Scientist: The target is a ubiquitin Mut7-C domain-containing protein from Geobacteraceae, possibly just one domain of it.

Target sequence: MIEVTVNLLATFRTDRFKEEQQHVPEGTTVGSMVSAFGICEKEVGMALVNGRHAPMAHPLSHGDVLHLAPWIAGG

Starting nanobody: EVQLQASGGGLVQAGGSLRLSCAASGRTSSDSAMAWFRQAPGKEREFVTAINLKLGITSYTDSVKGRFTISRDNAKNTVYLEMNSLKPEDTAVYYCATAPGSAYLAIRSGGGVAYWGQGTQVTVSS

Backbone model:
């Protein structure tokens, strides 16, 4: 098990959380976390791992900080 | 239909350990969440821990962090709760519950529960 800090932004916080530490198996990806939270991958406008853009397939490591945000209107 | 069988309860001294099991049978799904709740006499049922079975992600109520560990055996459709450093205030009937995997966060407050198991008694003596 590894520990990942997850920050949800904007409407992703609704009925979820703002910031929470998650305990996940080695090999867990950004997309796996998105799925676990009931978020559709198409809804994700931004995914950052330690401040850098990461694809859904990106594997997470112990101590990673993941930020997830929906698409923002008006760019 | 899913049936949940909780077992492994018993009487233990404070500081001791127990391992609970929750076996799922029937029309089970690997895309599920499972949780343990407990209810002490005269109290409301409270969340203890949950696991997303597909993804292995876990969460715990603050009072059990560092003492309790939830795990899954996918081959047996069973989740386990390892309880260490038990205290008299852990005395309760422990219930397992299941929900769709998308309800992993909601199950922590009792939301989205599809099925409840029968409880197993845990008694911790001082």
């Amino acid at each position: 098990m590894i520990e990942v800090t997850v920050n949800l932004l904007a409407t992703f916080r609704t009925d979820r959380f703002k910031e929470e530490q998650q305990h996940v198996p080695e090999g867990t990806t950004v997309g796996s976390m998105v799925s676990a939270f009931g978020i559709c991958e198409k809804e994700v406008g931004m995914a950052l791992v330690n401040g850098r853009h990461a694809p859904m397939a990106h594997p997470l490591s112990h101590g990673d900080v993941l930020h997830l945000a929906p698409w923002i209107a008006g760019g | 239909e899913v049936q949940l069988q909780a077992s492994g309860g018993g009487l233990v001294q404070a500081g001791g350990s127990l391992r609970l099991s929750c076996a799922a049978s029937g029309r089970t799904s690997s895309d599920s969440a499972m949780a343990w709740f407990r209810q002490a006499p005269g109290k409301e049922r409270e969340f203890v821990t949950a696991i997303n079975l597909k993804l292995g992600i876990t969460s715990y109520t603050d009072s059990v962090k560092g003492r309790f560990t939830i795990s899954r055996d996918n081959a047996k459709n069973t989740v386990y709760l390892e309880m260490n450093s038990l205290k008299p205030e852990d005395t309760a009937v422990y219930y397992c519950a299941t929900a769709p995997g998308s309800a992993y966060l909601a199950i922590r407050s009792g939301g989205g529960v599809a099925y409840w198991g029968q409880g197993t008694q845990v008694t911790v003596s001082s």

Where is the site?

Colleague: It spans the target's Glu20 to Val24 strand, helix residues Ser32, Met33, Ala36 and Phe37, and nearby loops. Numbering is sequential along each chain, without an antibody scheme. All structures and binding effects here are predictions; no nanobody has been made or tested.

Scientist: What does p.Gly56Leu + p.Leu105Asn do to the nanobody?

Colleague: It ranks worse, with no reliable pose. Gly56 in CDR2 only grazes the target, while Leu105 in CDR3 rests against target Arg16, Phe17 and Phe37. Polar asparagine probably suits that aromatic patch poorly, but either substitution could be responsible.

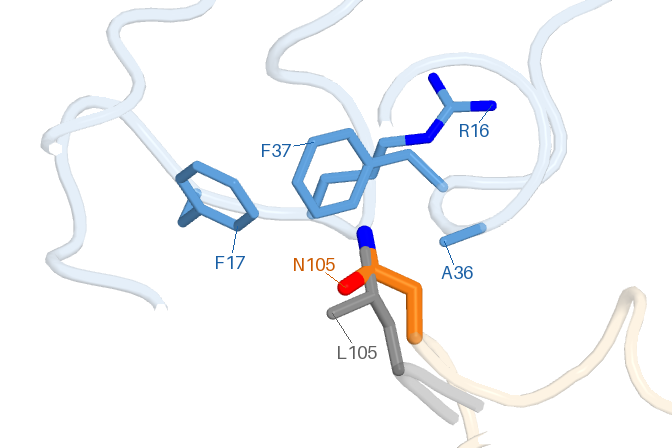
Position 105 in p.Leu105Asn by target Arg16, Phe17 and Phe37, with old side chains gray, new orange and target residues blue. Dashes in these pictures mark polar contacts in a single prediction; the text follows the consensus of the predictions, so the two can differ.

Scientist: And p.Leu105Lys alone?

Colleague: The modelled interaction gets weaker, and the pose is uncertain. Lysine would put a positive charge beside target Arg16 and two phenylalanines, a likely mismatch.

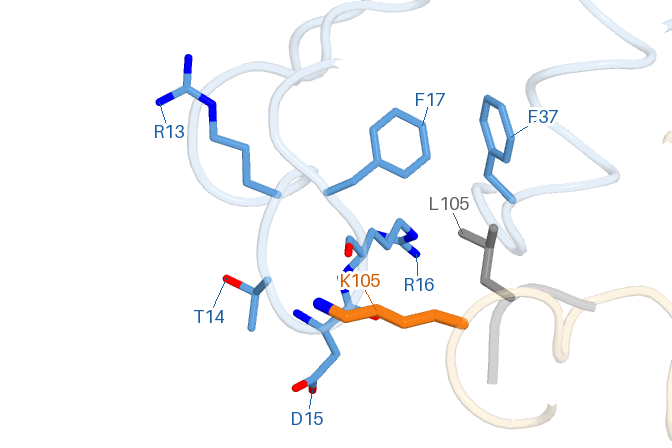
Substitution p.Leu105Lys, overlaid on the parent pose, near target Arg16, Phe17 and Phe37.

Scientist: What about p.Ser32Tyr in CDR1?

Colleague: The ranking is essentially unchanged. Neither side chain makes steady contact with the target, and the starting design remains the parent sequence.

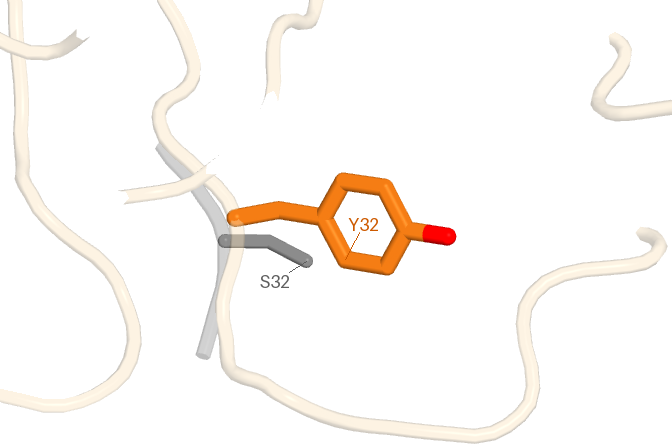
Substitution p.Ser32Tyr, with no target residue close enough to draw.

Scientist: How does p.Leu55Ile + p.Thr58Ala fare in CDR2?

Colleague: It ranks better and becomes the parent sequence. Ile55 keeps contact with target Ser32 and Ala36 but drops Ser35, and binder Ile57 gains target Phe37. Ala58 retains the hydrogen bond to target His23, which joins backbone atoms and needs no threonine hydroxyl. Neither substitution can be credited separately.

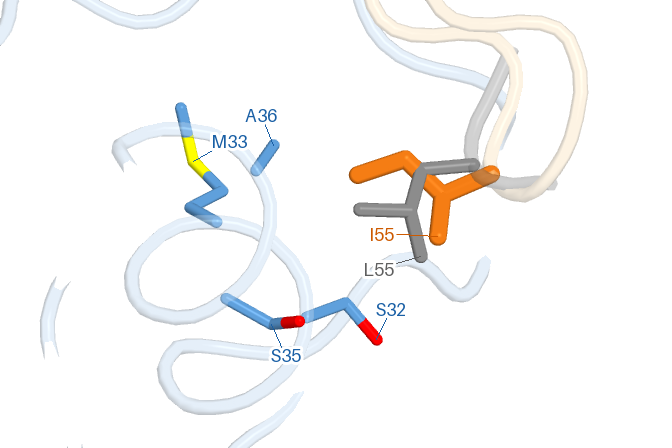
Substitution p.Leu55Ile beside target Ser32, Ser35 and Ala36.

Scientist: Next, p.Ser59Gly + p.Tyr104His?

Colleague: Predicted binding diminishes sharply, leaving no dependable pose. Tyr104 in CDR3 both hydrogen-bonds to and leans on target Gln22, which the shorter histidine may not manage. Glycine could also loosen CDR2 where Ser59 skims the target strand.

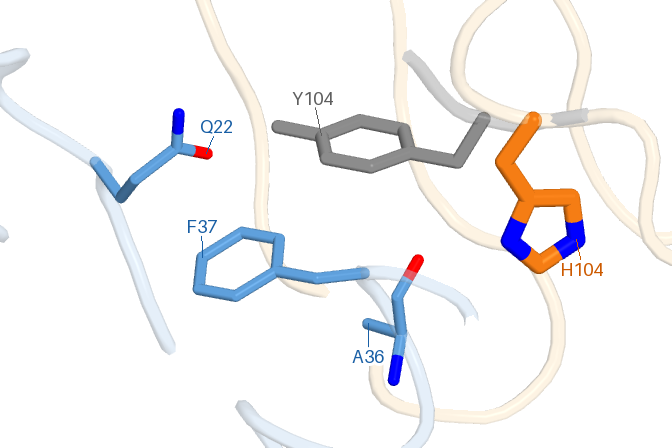
Substitution p.Tyr104His, overlaid on the parent pose, near target Gln22, Ala36 and Phe37.

Scientist: What happens with p.Gly56Trp?

Colleague: It ranks far worse and cannot be placed confidently. Gly56 lies close to target Met1, His23, Val24 and Pro25. Perhaps there is little room, or the loop needs a backbone shape that favors glycine.

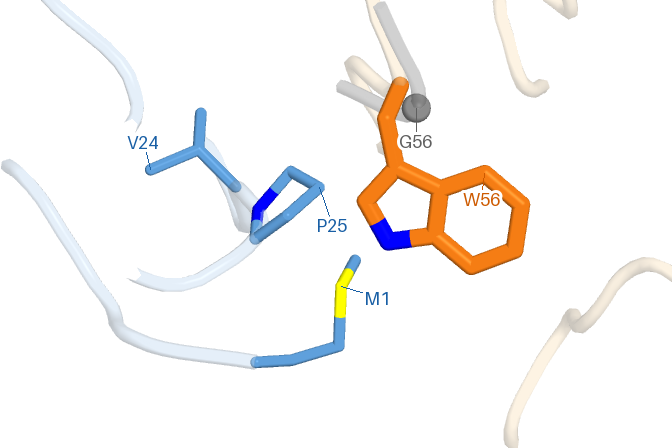
Substitution p.Gly56Trp, overlaid on the parent pose, near target Met1, Val24 and Pro25.

Scientist: And p.Ala58Thr + p.Gly110Met?

Colleague: The modelled interaction gets stronger, so both carry forward. The contacts don't explain why. Thr58 keeps the backbone bond, and position 110 in CDR3 has no steady target contact before or after. The binder even loses Ile57's contact with target Phe37, Tyr60's with His23, and Tyr104's hydrogen bond to Gln22.

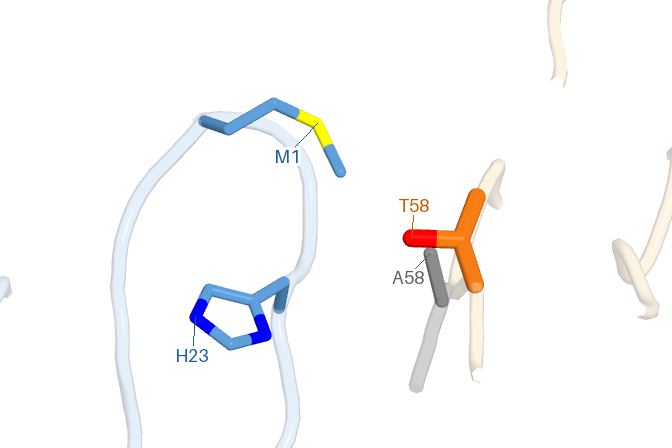
Substitution p.Ala58Thr beside target Met1 and His23.

Scientist: What comes of p.Ile55Leu + p.Tyr104Arg?

Colleague: A much worse ranking, with no trustworthy pose. Ile55 sits against the target helix, and Tyr104 now only brushes target Gln22 and Ala36. Replacing a ring with a flexible, charged chain is the more drastic change, though this round cannot separate the two.

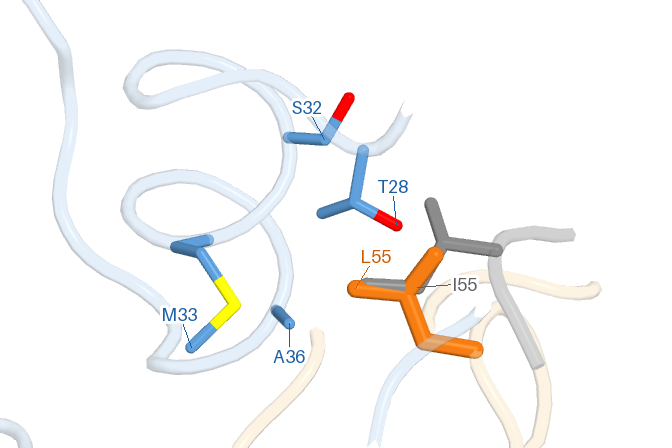
Substitution p.Ile55Leu near target Ser32, Met33 and Ala36.

Scientist: What about p.Leu105Met?

Colleague: It is predicted to diminish binding greatly. Yet methionine touches the same target Arg16, Phe17 and Phe37, and binder Ile57 regains Phe37, so the contacts offer no explanation. Leucine's branched shape may matter as well as its hydrophobicity.

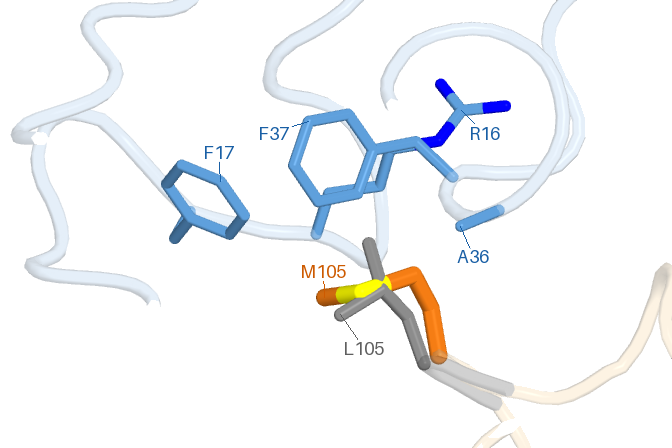
Substitution p.Leu105Met against target Arg16, Phe17 and Phe37.

Scientist: And p.Leu53Val + p.Thr58Ala?

Colleague: That pair ranks better and enters the parent sequence. Position 53 in CDR2 has no steady target contact either way, and Ala58 keeps the backbone bond. Binder Ile57 again meets target Phe37, Tyr60 meets His23, and Tyr104 hydrogen-bonds to Gln22. Those contacts accompanied Ala58 earlier too, but its share of the gain is unresolved.

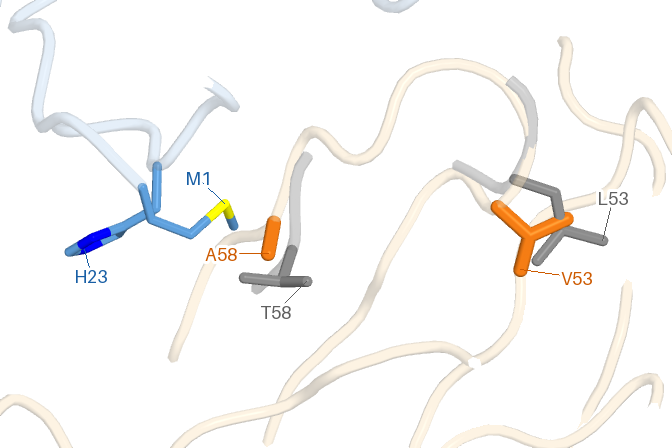
Substitutions p.Thr58Ala + p.Leu53Val, with target Met1 and His23.

Scientist: How does p.Gly56Lys + p.Gly101Gln do?

Colleague: The modelled interaction gets much weaker, and no clear pose emerges. Both glycines just graze the target, Gly101 from CDR3 at target Ala36. Long side chains could crowd either spot or reshape the loops.

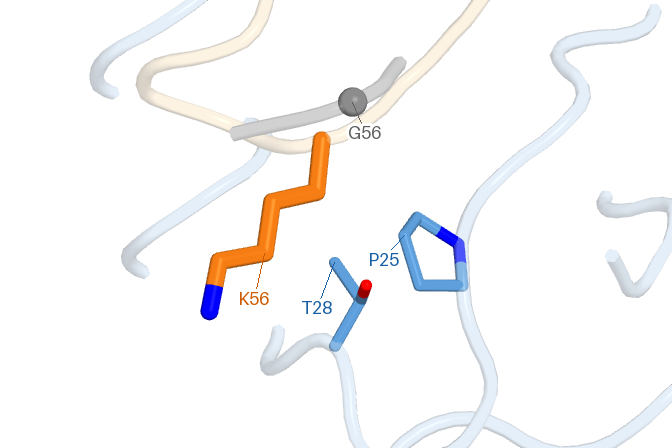
Substitution p.Gly56Lys, overlaid on the parent pose, near target Pro25 and Thr28.

Scientist: And p.Gly56Tyr by itself?

Colleague: It ranks far worse. The ring does settle against target Met1 and Pro25, but binder Ile55 loses target Ser32. The new contact may come at the cost of how CDR2 sits.

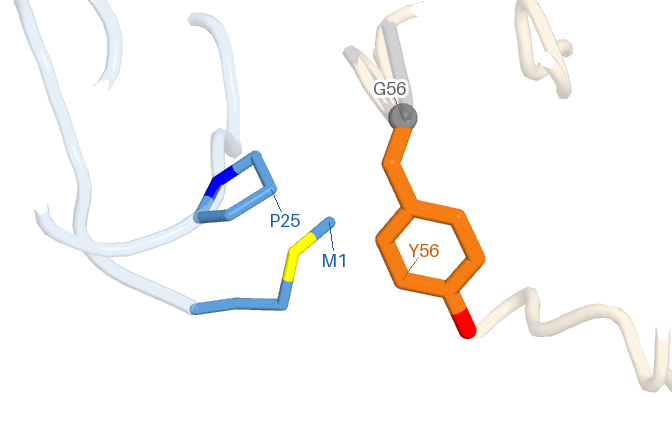
Substitution p.Gly56Tyr against target Met1 and Pro25.

Scientist: What does p.Ile55Tyr + p.Arg108Phe give?

Colleague: A large drop in predicted binding, with the pose unresolved. Arg108 in CDR3 forms a salt bridge with target Glu20, which phenylalanine cannot do. Tyrosine may also be too bulky where Ile55 meets target Ser32 and Ala36.

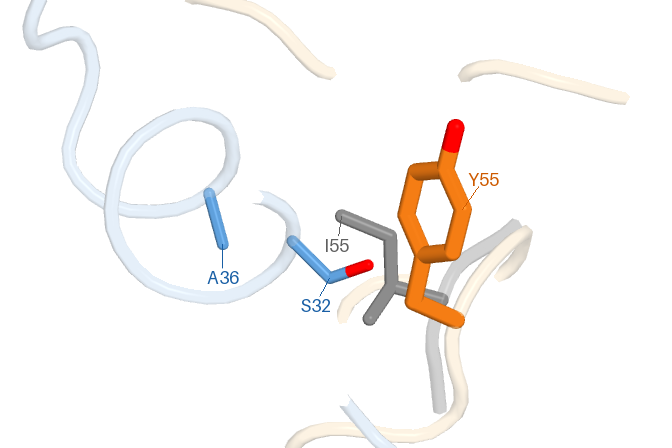
Substitution p.Ile55Tyr, overlaid on the parent pose, near target Ser32 and Ala36.

Scientist: And p.Ser59Ala + p.Arg108His?

Colleague: This ranks much worse, without a convincing pose. Histidine is shorter than arginine and mostly uncharged, so it is unlikely to hold target Glu20. Losing Ser59's hydroxyl near target Glu20 and Gln22 could contribute.

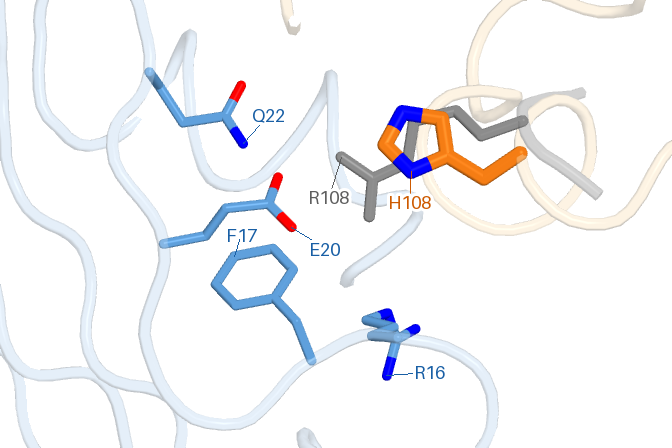
Substitution p.Arg108His, overlaid on the parent pose, near target Glu20 and Gln22.

Scientist: What about p.Ile55Leu alone?

Colleague: It is predicted to boost binding and joins the parent sequence. Leu55 keeps target Ala36 but gives up Ser32, binder Ile57 loses target Phe37, and Tyr104 now nestles against target Gln22. That mixed exchange doesn't clearly explain the gain. The result does suggest Arg104 caused the earlier paired loss, although the background differs.

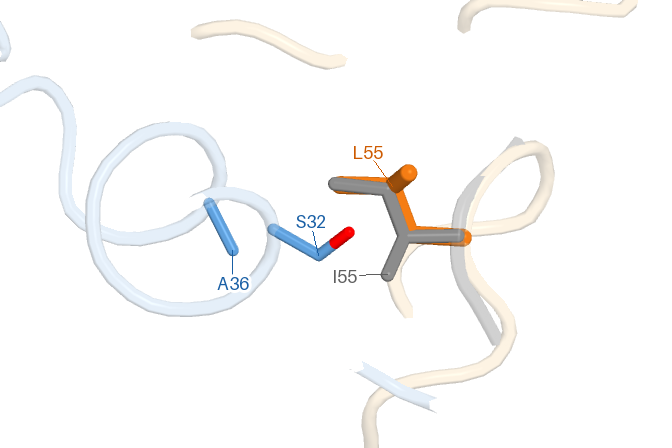
Substitution p.Ile55Leu beside target Ser32 and Ala36.

Scientist: How does p.Ser59Leu + p.Tyr104Trp compare?

Colleague: The modelled interaction weakens greatly, and no pose is reliable. Tyr104 lies against target Gln22, Ala36 and Phe37, and hydrogen-bonds to Gln22. Tryptophan is larger and lacks the hydroxyl, while leucine may crowd the target strand beside position 59.

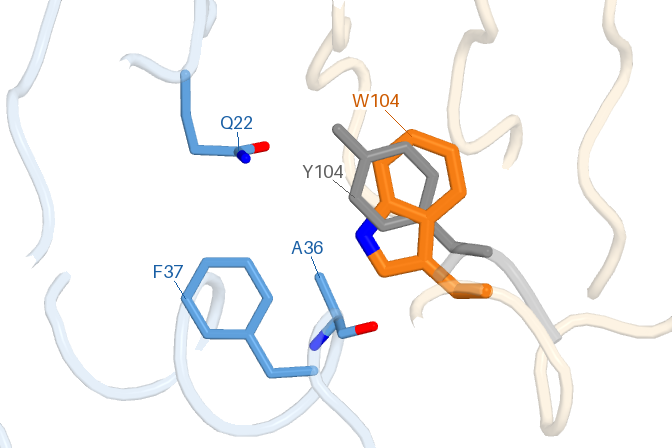
Substitution p.Tyr104Trp, overlaid on the parent pose, near target Gln22, Ala36 and Phe37.

Scientist: And p.Tyr104Ile + p.Leu105Val?

Colleague: It ranks far worse, again with uncertain placement. Both side chains are hydrophobic but smaller, so they probably cover the area around target Phe17 and Phe37 less well. Isoleucine's side chain also cannot hydrogen-bond to target Gln22.

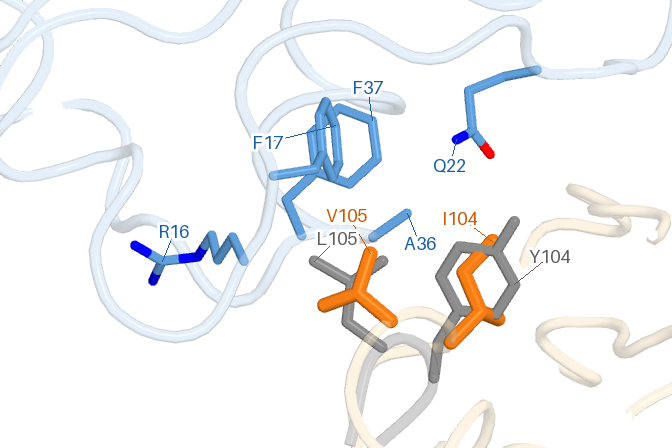
Substitutions p.Leu105Val + p.Tyr104Ile near target Phe17, Gln22 and Phe37.

Scientist: What about p.Ala58Gln + p.Arg108His?

Colleague: Predicted binding falls steeply. Gln58 keeps the backbone bond to target His23 and adds contact with Met1, but His108 hardly reaches target Glu20. The missing salt bridge is the likelier cause, though it isn't isolated.

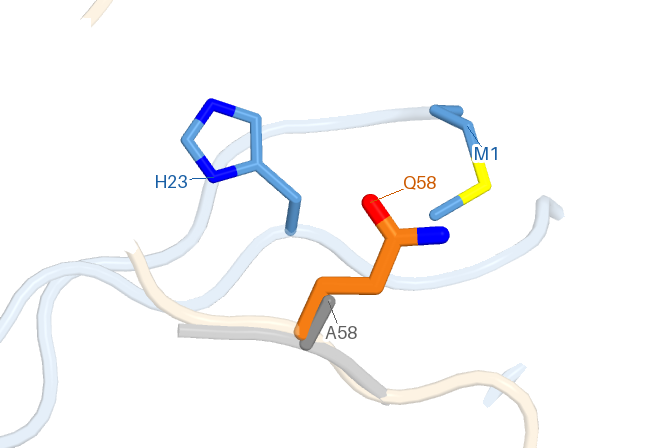
Substitution p.Ala58Gln beside target Met1 and His23.

Scientist: Which design comes out on top?

Colleague: The one carrying p.Leu53Val + p.Thr58Ala + p.Gly110Met relative to the start. It ranks far better than the starting nanobody and has a confidently predicted interface.

Final sequence: EVQLQASGGGLVQAGGSLRLSCAASGRTSSDSAMAWFRQAPGKEREFVTAINVKLGIASYTDSVKGRFTISRDNAKNTVYLEMNSLKPEDTAVYYCATAPGSAYLAIRSMGGVAYWGQGTQVTVSS

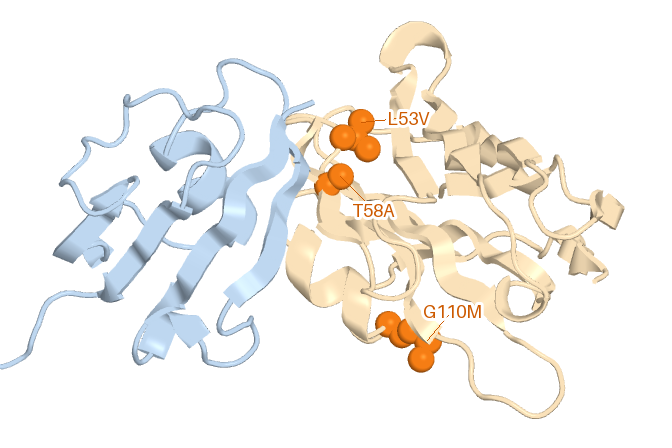
The final complex, with the target pale blue, the binder pale orange and side chains differing from the start as orange spheres.

Scientist: So what does this target want from a binder?

Colleague: In CDR3, the predictions favor leucine at 105 against target Arg16, Phe17 and Phe37, tyrosine at 104 offering a ring and a hydrogen bond to target Gln22, and arginine at 108 pairing with target Glu20. The evidence for 104 and 108 comes only from paired substitutions.

In CDR2, they favor leucine at 55 on target Ala36, and hydrophobic Ile57 stays against target Gln22, Val24 and Met33 throughout the improvements. Position 58 bonds to target His23 through its backbone, so alanine suffices, while framework Tyr60 rests on that same histidine.

They disfavor replacing Gly56 with large residues, swapping Leu105 even for methionine, and giving up the salt bridge. Ser59 also looks safer kept, though it never changes alone. Extra contacts are no guarantee of a better ranking.